Side-chain changes in a minibinder against a helix-turn-helix protein

The target is a helix-turn-helix protein, or possibly one domain of it: MPHSAMRSTFERIVINQFTPLHCAQAREMLGWSLDCLSEQSGVSVPAIERFEAKEPVRDVTRLALAYSLEAQGLVFFPGFSPGRGGNVRGTTPDPMGREDFALIE

The starting binder has this sequence: QSIKEYVNEIFDEIKEVIKELEEEEEDEEFEKAKEKVLKIAEELQEKFLKGELTEEDVNEAKDIGEKYAKGFKLLQFVVDFLANFLFNFLRVFQ

Computed backbone of the complex, before any changes:
């Protein structure tokens, strides 16, 4: 399995487990505004609003949101509110390594 | 889907990734390292299914896995991913 295929597998795990509801709950838990999440993730406020409204966004956009929230110690499991993982880095691969990184919405 | 079923599925996916890994130079040492890391993942999964998995188990497995994965970037990535995933699980659900 080449490096890109392996990353794709792990990215799909995140995409399947990180939900619009998780994003809104994570912001509330952190006391973050949409502007704050936008600055931390590189995702525009309109794109965050689309994602939280269950509207389509690019995979790289969704991964950037998860990655930035995991950097704050949050972790996401399907069917559960965001958890606190402590000082362990989350499992989302860094979206900066993607060829489409510049297409973050 | 229960959290137990979800974590078990992630274990199965990680084991498949380990089996299918290819490095730039595939040799006997790489294949031995894959076998060792795969065995470690299987042992952690068994403890998880029995409800016996601890953070100490994950720490020990990570240390051993890192030694076998030394020099193999993709295998190192898998060891780190599995360890971090299990630490996060245990800290949220223990």
């Amino acid at each position: 399995m080449p490096h890109s295929a392996m990353r794709s597998t792990f990215e799909r795990i995140v995409i399947n487990q990180f939900t619009p509801l998780h994003c809104a709950q994570a912001r509330e838990m952190l006391g973050w505004s949409l502007d704050c999440l936008s600055e931390q993730s590189g995702v525009s406020v309109p794109a965050i609003e689309r994602f939280e409204a269950k509207e389509p966004v690019r995979d790289v956009t969704r991964l950037a949101l998860a990655y930035s929230l995991e950097a704050q110690g949050l972790v996401f499991f399907p069917g559960f509110s965001p958890g606190r993982g402590g000082n362990v880095r989350g499992t989302t691969p860094d979206p900066m390594g993607r060829e489409d990184f510049a297409l973050i919405e | 889907q229960s959290i137990k079923e979800y974590v078990n599925e992630i274990f199965d996916e990680i084991k498949e990734v380990i089996k299918e890994l290819e490095e730039e130079e595939e040799d006997e040492e790489f294949e031995k390292a894959k076998e060792k890391v795969l065995k470690i993942a299987e042992e952690l999964q068994e403890k998880f299914l029995k409800g016996e998995l601890t953070e100490e188990d994950v720490n020990e497995a990570k240390d051993i896995g890192e030694k076998y994965a030394k020099g193999f970037k993709l295998l190192q990535f898998v060891v780190d991913f599995l360890a971090n995933f299990l630490f996060n699980f245990l800290r949220v659900f223990q």

All structures and effects on binding come from a structure prediction model, so they are presumably sensible estimates but are not measurements.

The first variant makes the changes V17L and F77S in the starting design, the initial reference. Binder V17, in helix 1, touches target M1, M6, T9 and F10, and binder F77, in helix 4, touches target M6 and F10. Predicted binding is about the same, and neither change is kept. The leucine loses target M1 and the serine loses target F10, which suggests that binder position 77 does not need an aromatic ring.

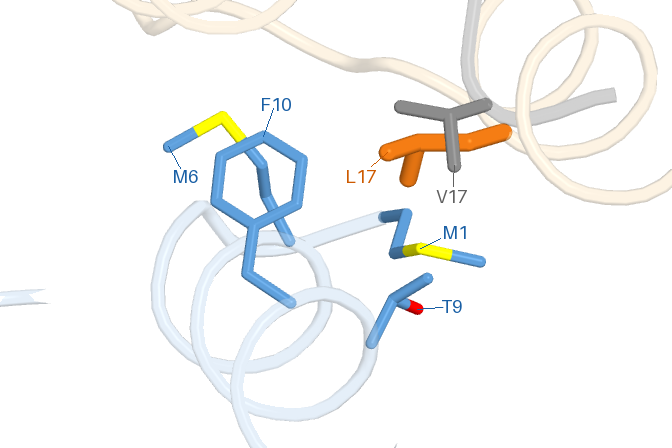
V17L is shown with the old side chain in gray, the new one in orange, and target M1, M6, T9 and F10 in blue. Throughout, dashed lines are the polar contacts of just the one model drawn; a bond that most other predictions lack is treated as absent in the text.

F81V and F89I replace binder F81, which lies against target F10, I13 and T91, and binder F89, which meets target F77. This variant is a far poorer predicted binder. The isoleucine still meets target F77, but the valine loses target I13, and binder E20 loses its backbone hydrogen bond to target M1. The smaller side chains probably leave hydrophobic surface underfilled.

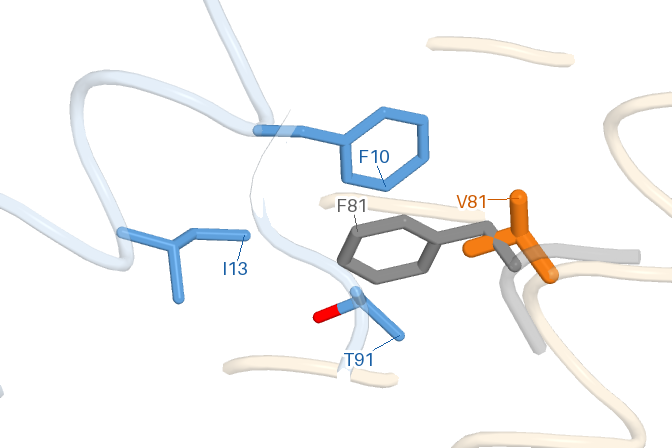
F81V is shown with target F10, I13 and T91.

The next variant combines R91H and F93Y. Binder R91 hydrogen-bonds to target N87 and the G85 backbone, while binder F93 rests on target F77 and F80. The result is a much poorer predicted binder. The histidine touches target G85 and G86 without either hydrogen bond, and the tyrosine keeps its aromatic partners and bonds to the target S81 backbone. Histidine's shorter reach or the added hydroxyl could be responsible.

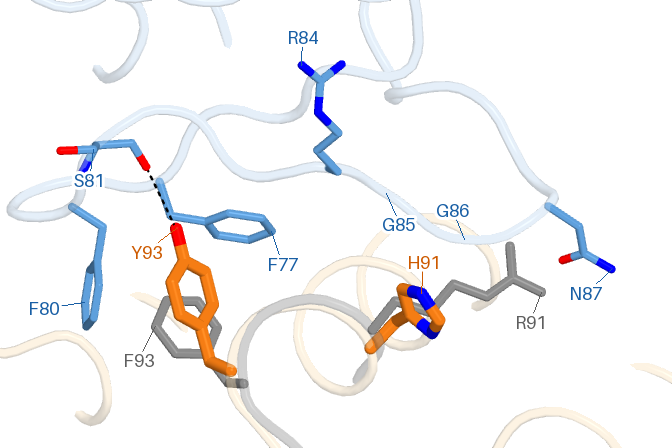
R91H and F93Y appear with target F77, F80, S81, G85, G86 and N87.

In F77E with F85Y, the first phenylalanine replaced touches target M6 and F10, and the second touches target F77. The pair gives a better predicted binder and becomes the reference. Binder E77 retains only target M6, while Y85 keeps target F77, reaches T91 and hydrogen-bonds to Q17. A hydroxyl finding a polar partner beside a hydrophobic patch plausibly explains the gain, although neither change is tested alone.

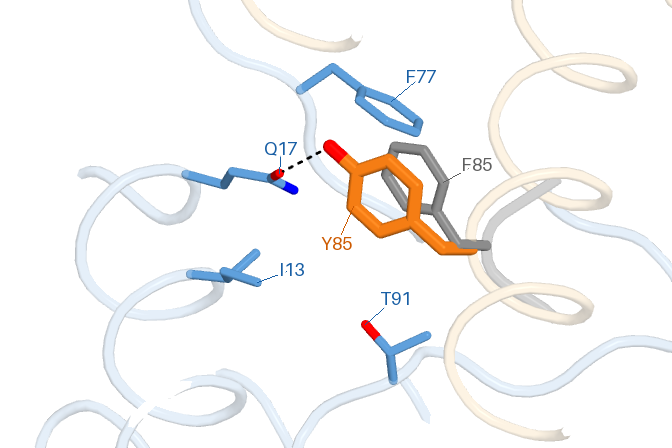
F85Y is shown with target I13, Q17, F77 and T91.

R91K and V92I follow. In the new reference, binder R91 bonds to the target G85 backbone, and V92 contacts target F77 and G83. The variant is a comparable predicted binder and is not adopted. The lysine lies against target G85 and G86 without that bond, and the isoleucine adds target V75 and R84. Extra packing may offset the lost bond, or both may matter little.

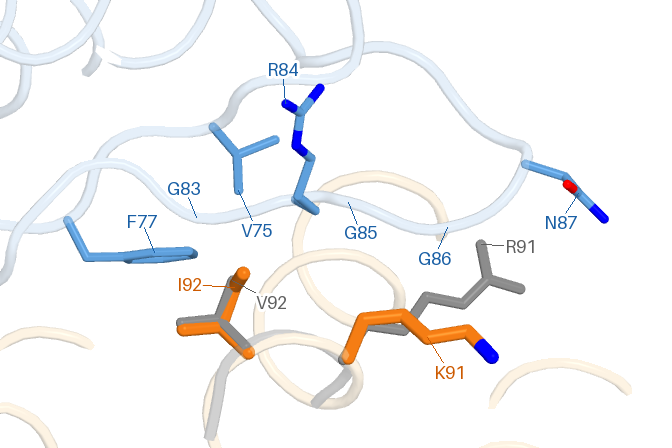
R91K and V92I appear with target V75, F77 and G83 through N87.

E77M and F87N alter binder residues that touch target M6 and V88, respectively. Predicted binding hardly moves, so the reference stands. The methionine adds target H3, whereas the asparagine has no stable contact with the target. Both positions appear tolerant, unless opposing effects cancel.

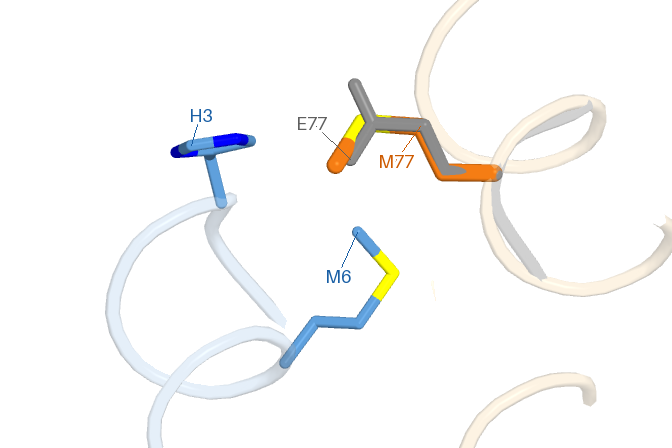
E77M is shown with target H3 and M6.

Another variant pairs I3E with N88Q. Binder I3 sits against target F77, P78 and F80, and N88 against target V75 and F77. A poorer predicted binder results. The glutamate keeps only target F80, and the glutamine trades target F77 for V88. A charge beside aromatic rings may be unfavorable, or the longer amide may fit less well.

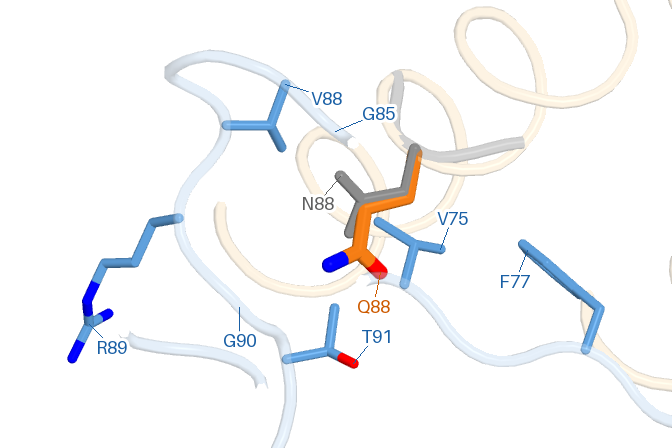
N88Q is shown with target V75, F77, V88 and R89.

I3V changes the same isoleucine beside target F77, P78 and F80, and E22K changes a binder loop residue with no persistent target contact. This is a similar predicted binder, and the reference is retained. The valine reaches only target F80, and the lysine just grazes target P2. The isoleucine's wider contacts therefore seem dispensable.

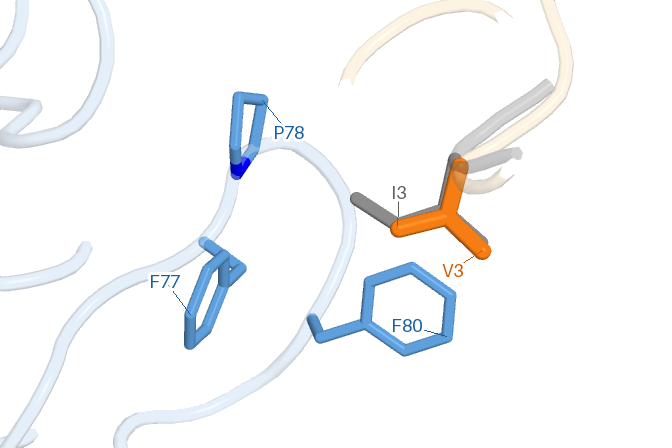
I3V is shown with target F77, P78 and F80.

I3L revisits that site together with L74D, which replaces a helix 4 leucine touching target H3. The variant is a better predicted binder, and both changes are carried forward. Binder L3 touches only target F80, while D74 hydrogen-bonds to target H3 and also contacts M6. A carboxylate suits a histidine partner, making that bond a likely contributor, though the leucine's share cannot be separated.

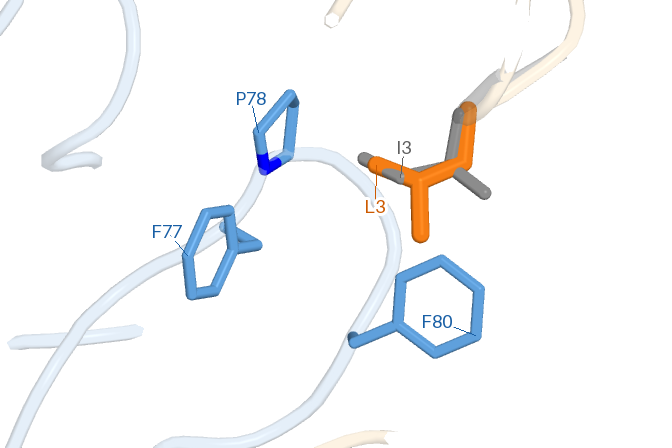
I3L is shown with target F77, P78 and F80.

Y85W and N88M come next. Binder Y85 bonds to target Q17 and touches F77 and T91; binder N88 touches target V75 and F77 and, in this reference, bonds to the backbone of target V88 and R89. Together the changes make a poorer predicted binder. Tryptophan preserves the tyrosine's contacts, but methionine gives up the backbone bonds while gaining target G90, and binder V17 and E20 lose target M1. Removing the amide is a plausible cause, as is tryptophan's bulk.

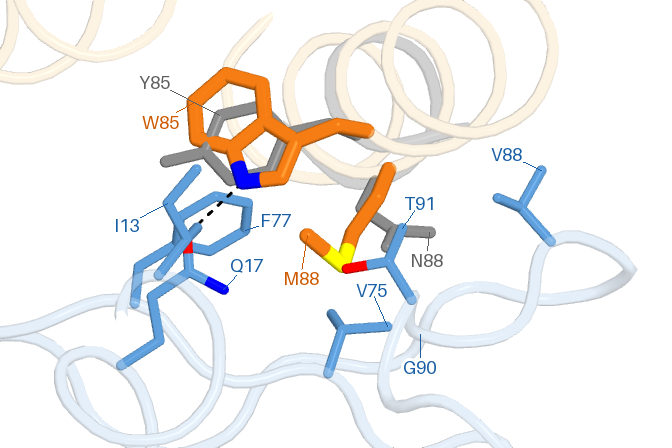
Y85W and N88M appear with target Q17, V75, F77, V88, G90 and T91.

Y6W and Y85F replace binder tyrosines that both hydrogen-bond to target Q17, with Y6 also touching target P78. The variant is a poorer predicted binder than the reference. The tryptophan lies against target Q17, F77 and P78 without a hydrogen bond, and the phenylalanine keeps only target F77. This suggests that target Q17 benefits from polar partners.

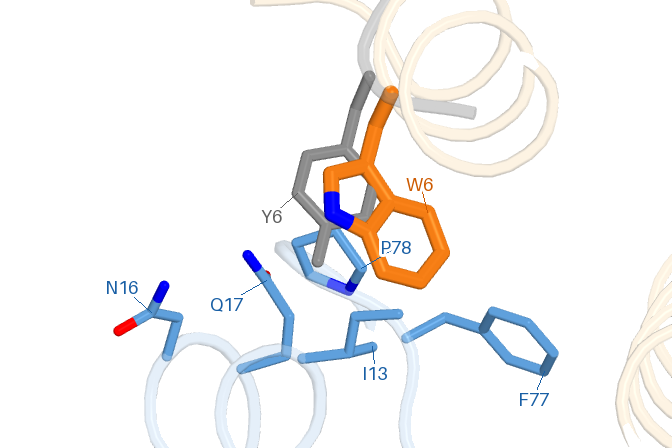
Y6W is shown with target I13, N16, Q17, F77 and P78.

Y85P and F87L alter the binder tyrosine facing target Q17, F77 and T91 and the phenylalanine on target V88. They yield a far poorer predicted binder. The leucine holds on to target V88, but the proline touches only target F10 and T91, and neither it nor binder Y6 bonds to target Q17. Lacking a backbone NH, proline probably also disturbs helix 4.

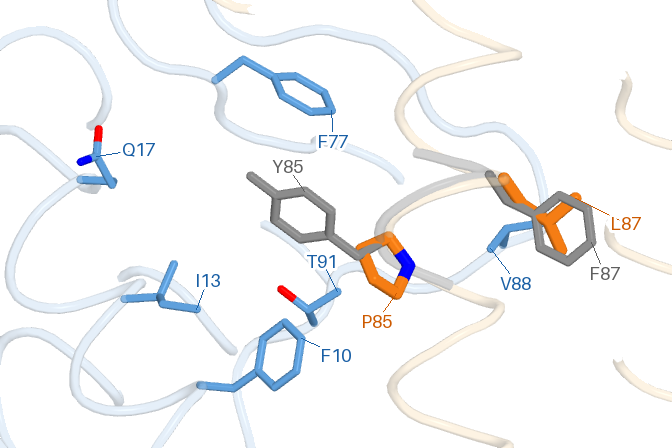
Y85P and F87L appear with target F10, I13, Q17, F77, V88 and T91.

L3I and F93R act on binder L3, which touches target F80, and F93, which touches target F77 and F80. Predicted binding is essentially unchanged, and the reference stays. The isoleucine keeps target F80, which the arginine only brushes. Binder V92 now contacts both target rings, perhaps compensating for the missing phenylalanine.

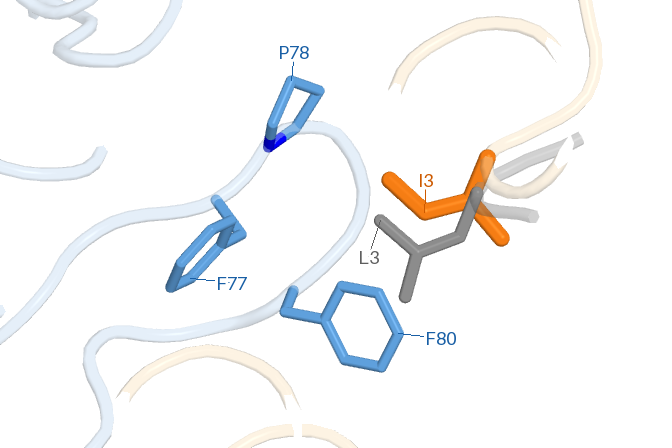
L3I is shown with target F77, P78 and F80.

D74Y replaces the binder aspartate bonded to target H3, and F89V replaces a ring resting on target F77. The combination is a poorer predicted binder. The tyrosine touches target H3 and M6 without the hydrogen bond, and the valine still reaches target F77. The lost bond, thinner packing on that ring, or both may account for the decline.

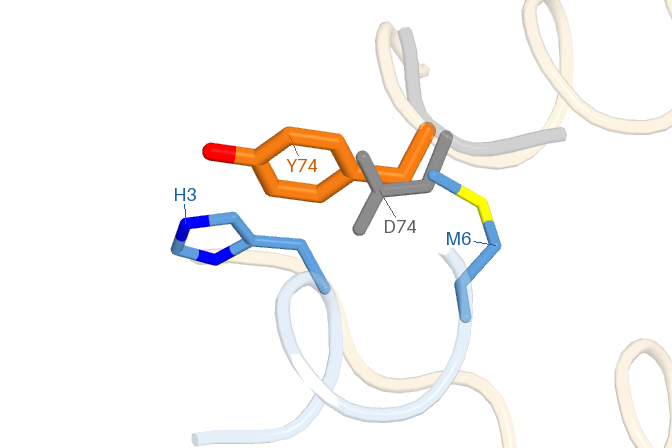
D74Y is shown with target H3 and M6.

I10F and F93W enlarge binder I10, which contacts target I13, and F93, which contacts target F77 and F80. What emerges is a much poorer predicted binder. The new phenylalanine keeps target I13, the tryptophan loses target F77, and binder V17 and E20 lose target M1. The added bulk may shift how the binder sits, though the local contacts do not explain so large a drop.

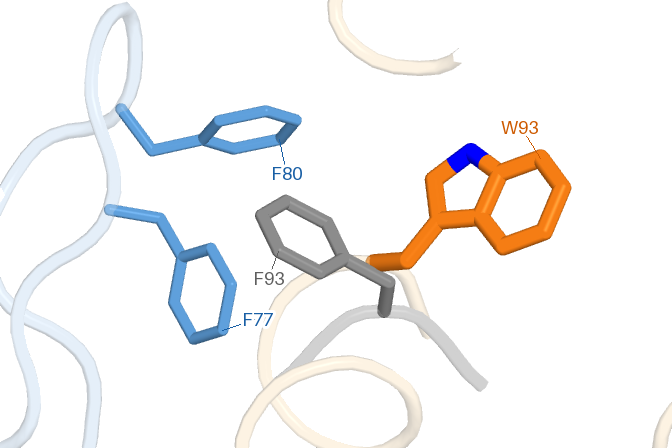
F93W is shown with target F77 and F80.

L3I and F89P change binder residues touching target F80 and F77, respectively. This variant is a far poorer predicted binder. The isoleucine touches both target rings and the proline still meets target F77, but binder N84 loses target V88 and Y85 loses target F77. A new salt bridge joins binder E77 to target R7. Since L3I is tolerated alongside F93R, distortion of helix 4 by proline is the likelier cause.

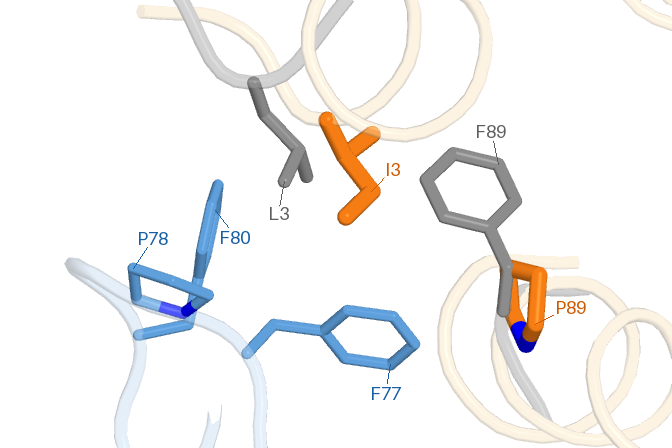
L3I and F89P appear with target F77, P78 and F80.

The best design overall carries I3L, L74D, F77E and F85Y. It is a better predicted binder than the start, with a confidently modelled interface, and has this sequence: QSLKEYVNEIFDEIKEVIKELEEEEEDEEFEKAKEKVLKIAEELQEKFLKGELTEEDVNEAKDIGEKYAKGFKDLQEVVDFLANYLFNFLRVFQ

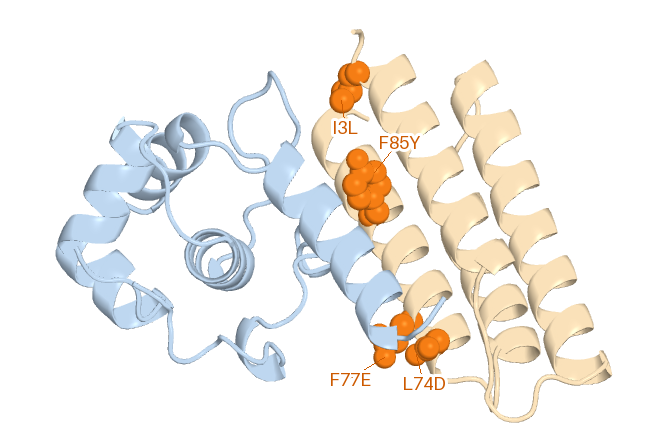
The whole final complex is shown with the target in pale blue, the binder in pale orange, and side chains that differ from the start as orange spheres.

The predictions favor a hydrophobic face on binder helices 1 and 4, supported by well-placed hydrogen bonds. Binder I10 and F81 cover target I13, with F81 also on target F10 and T91, while Y85 and F89 cover target F77. The favored polar groups are tyrosines at binder positions 6 and 85 for target Q17, aspartate at 74 for target H3, and asparagine at 88 for the backbone of target V88 and R89. Binder position 91 suits a long basic side chain, arginine or lysine, near target G85. Position 3 accepts leucine, isoleucine or valine, and position 77 accepts varied chemistry.

The predictions disfavor proline at binder positions 85 and 89, smaller side chains at 81 and 89, and loss of the hydrogen bonds to target Q17 and H3. Larger rings at binder positions 10 and 93, histidine at 91, glutamate at 3 and longer residues at 88 also occur in poorer predicted binders. Because every variant pairs two changes, these preferences for single positions remain inferences.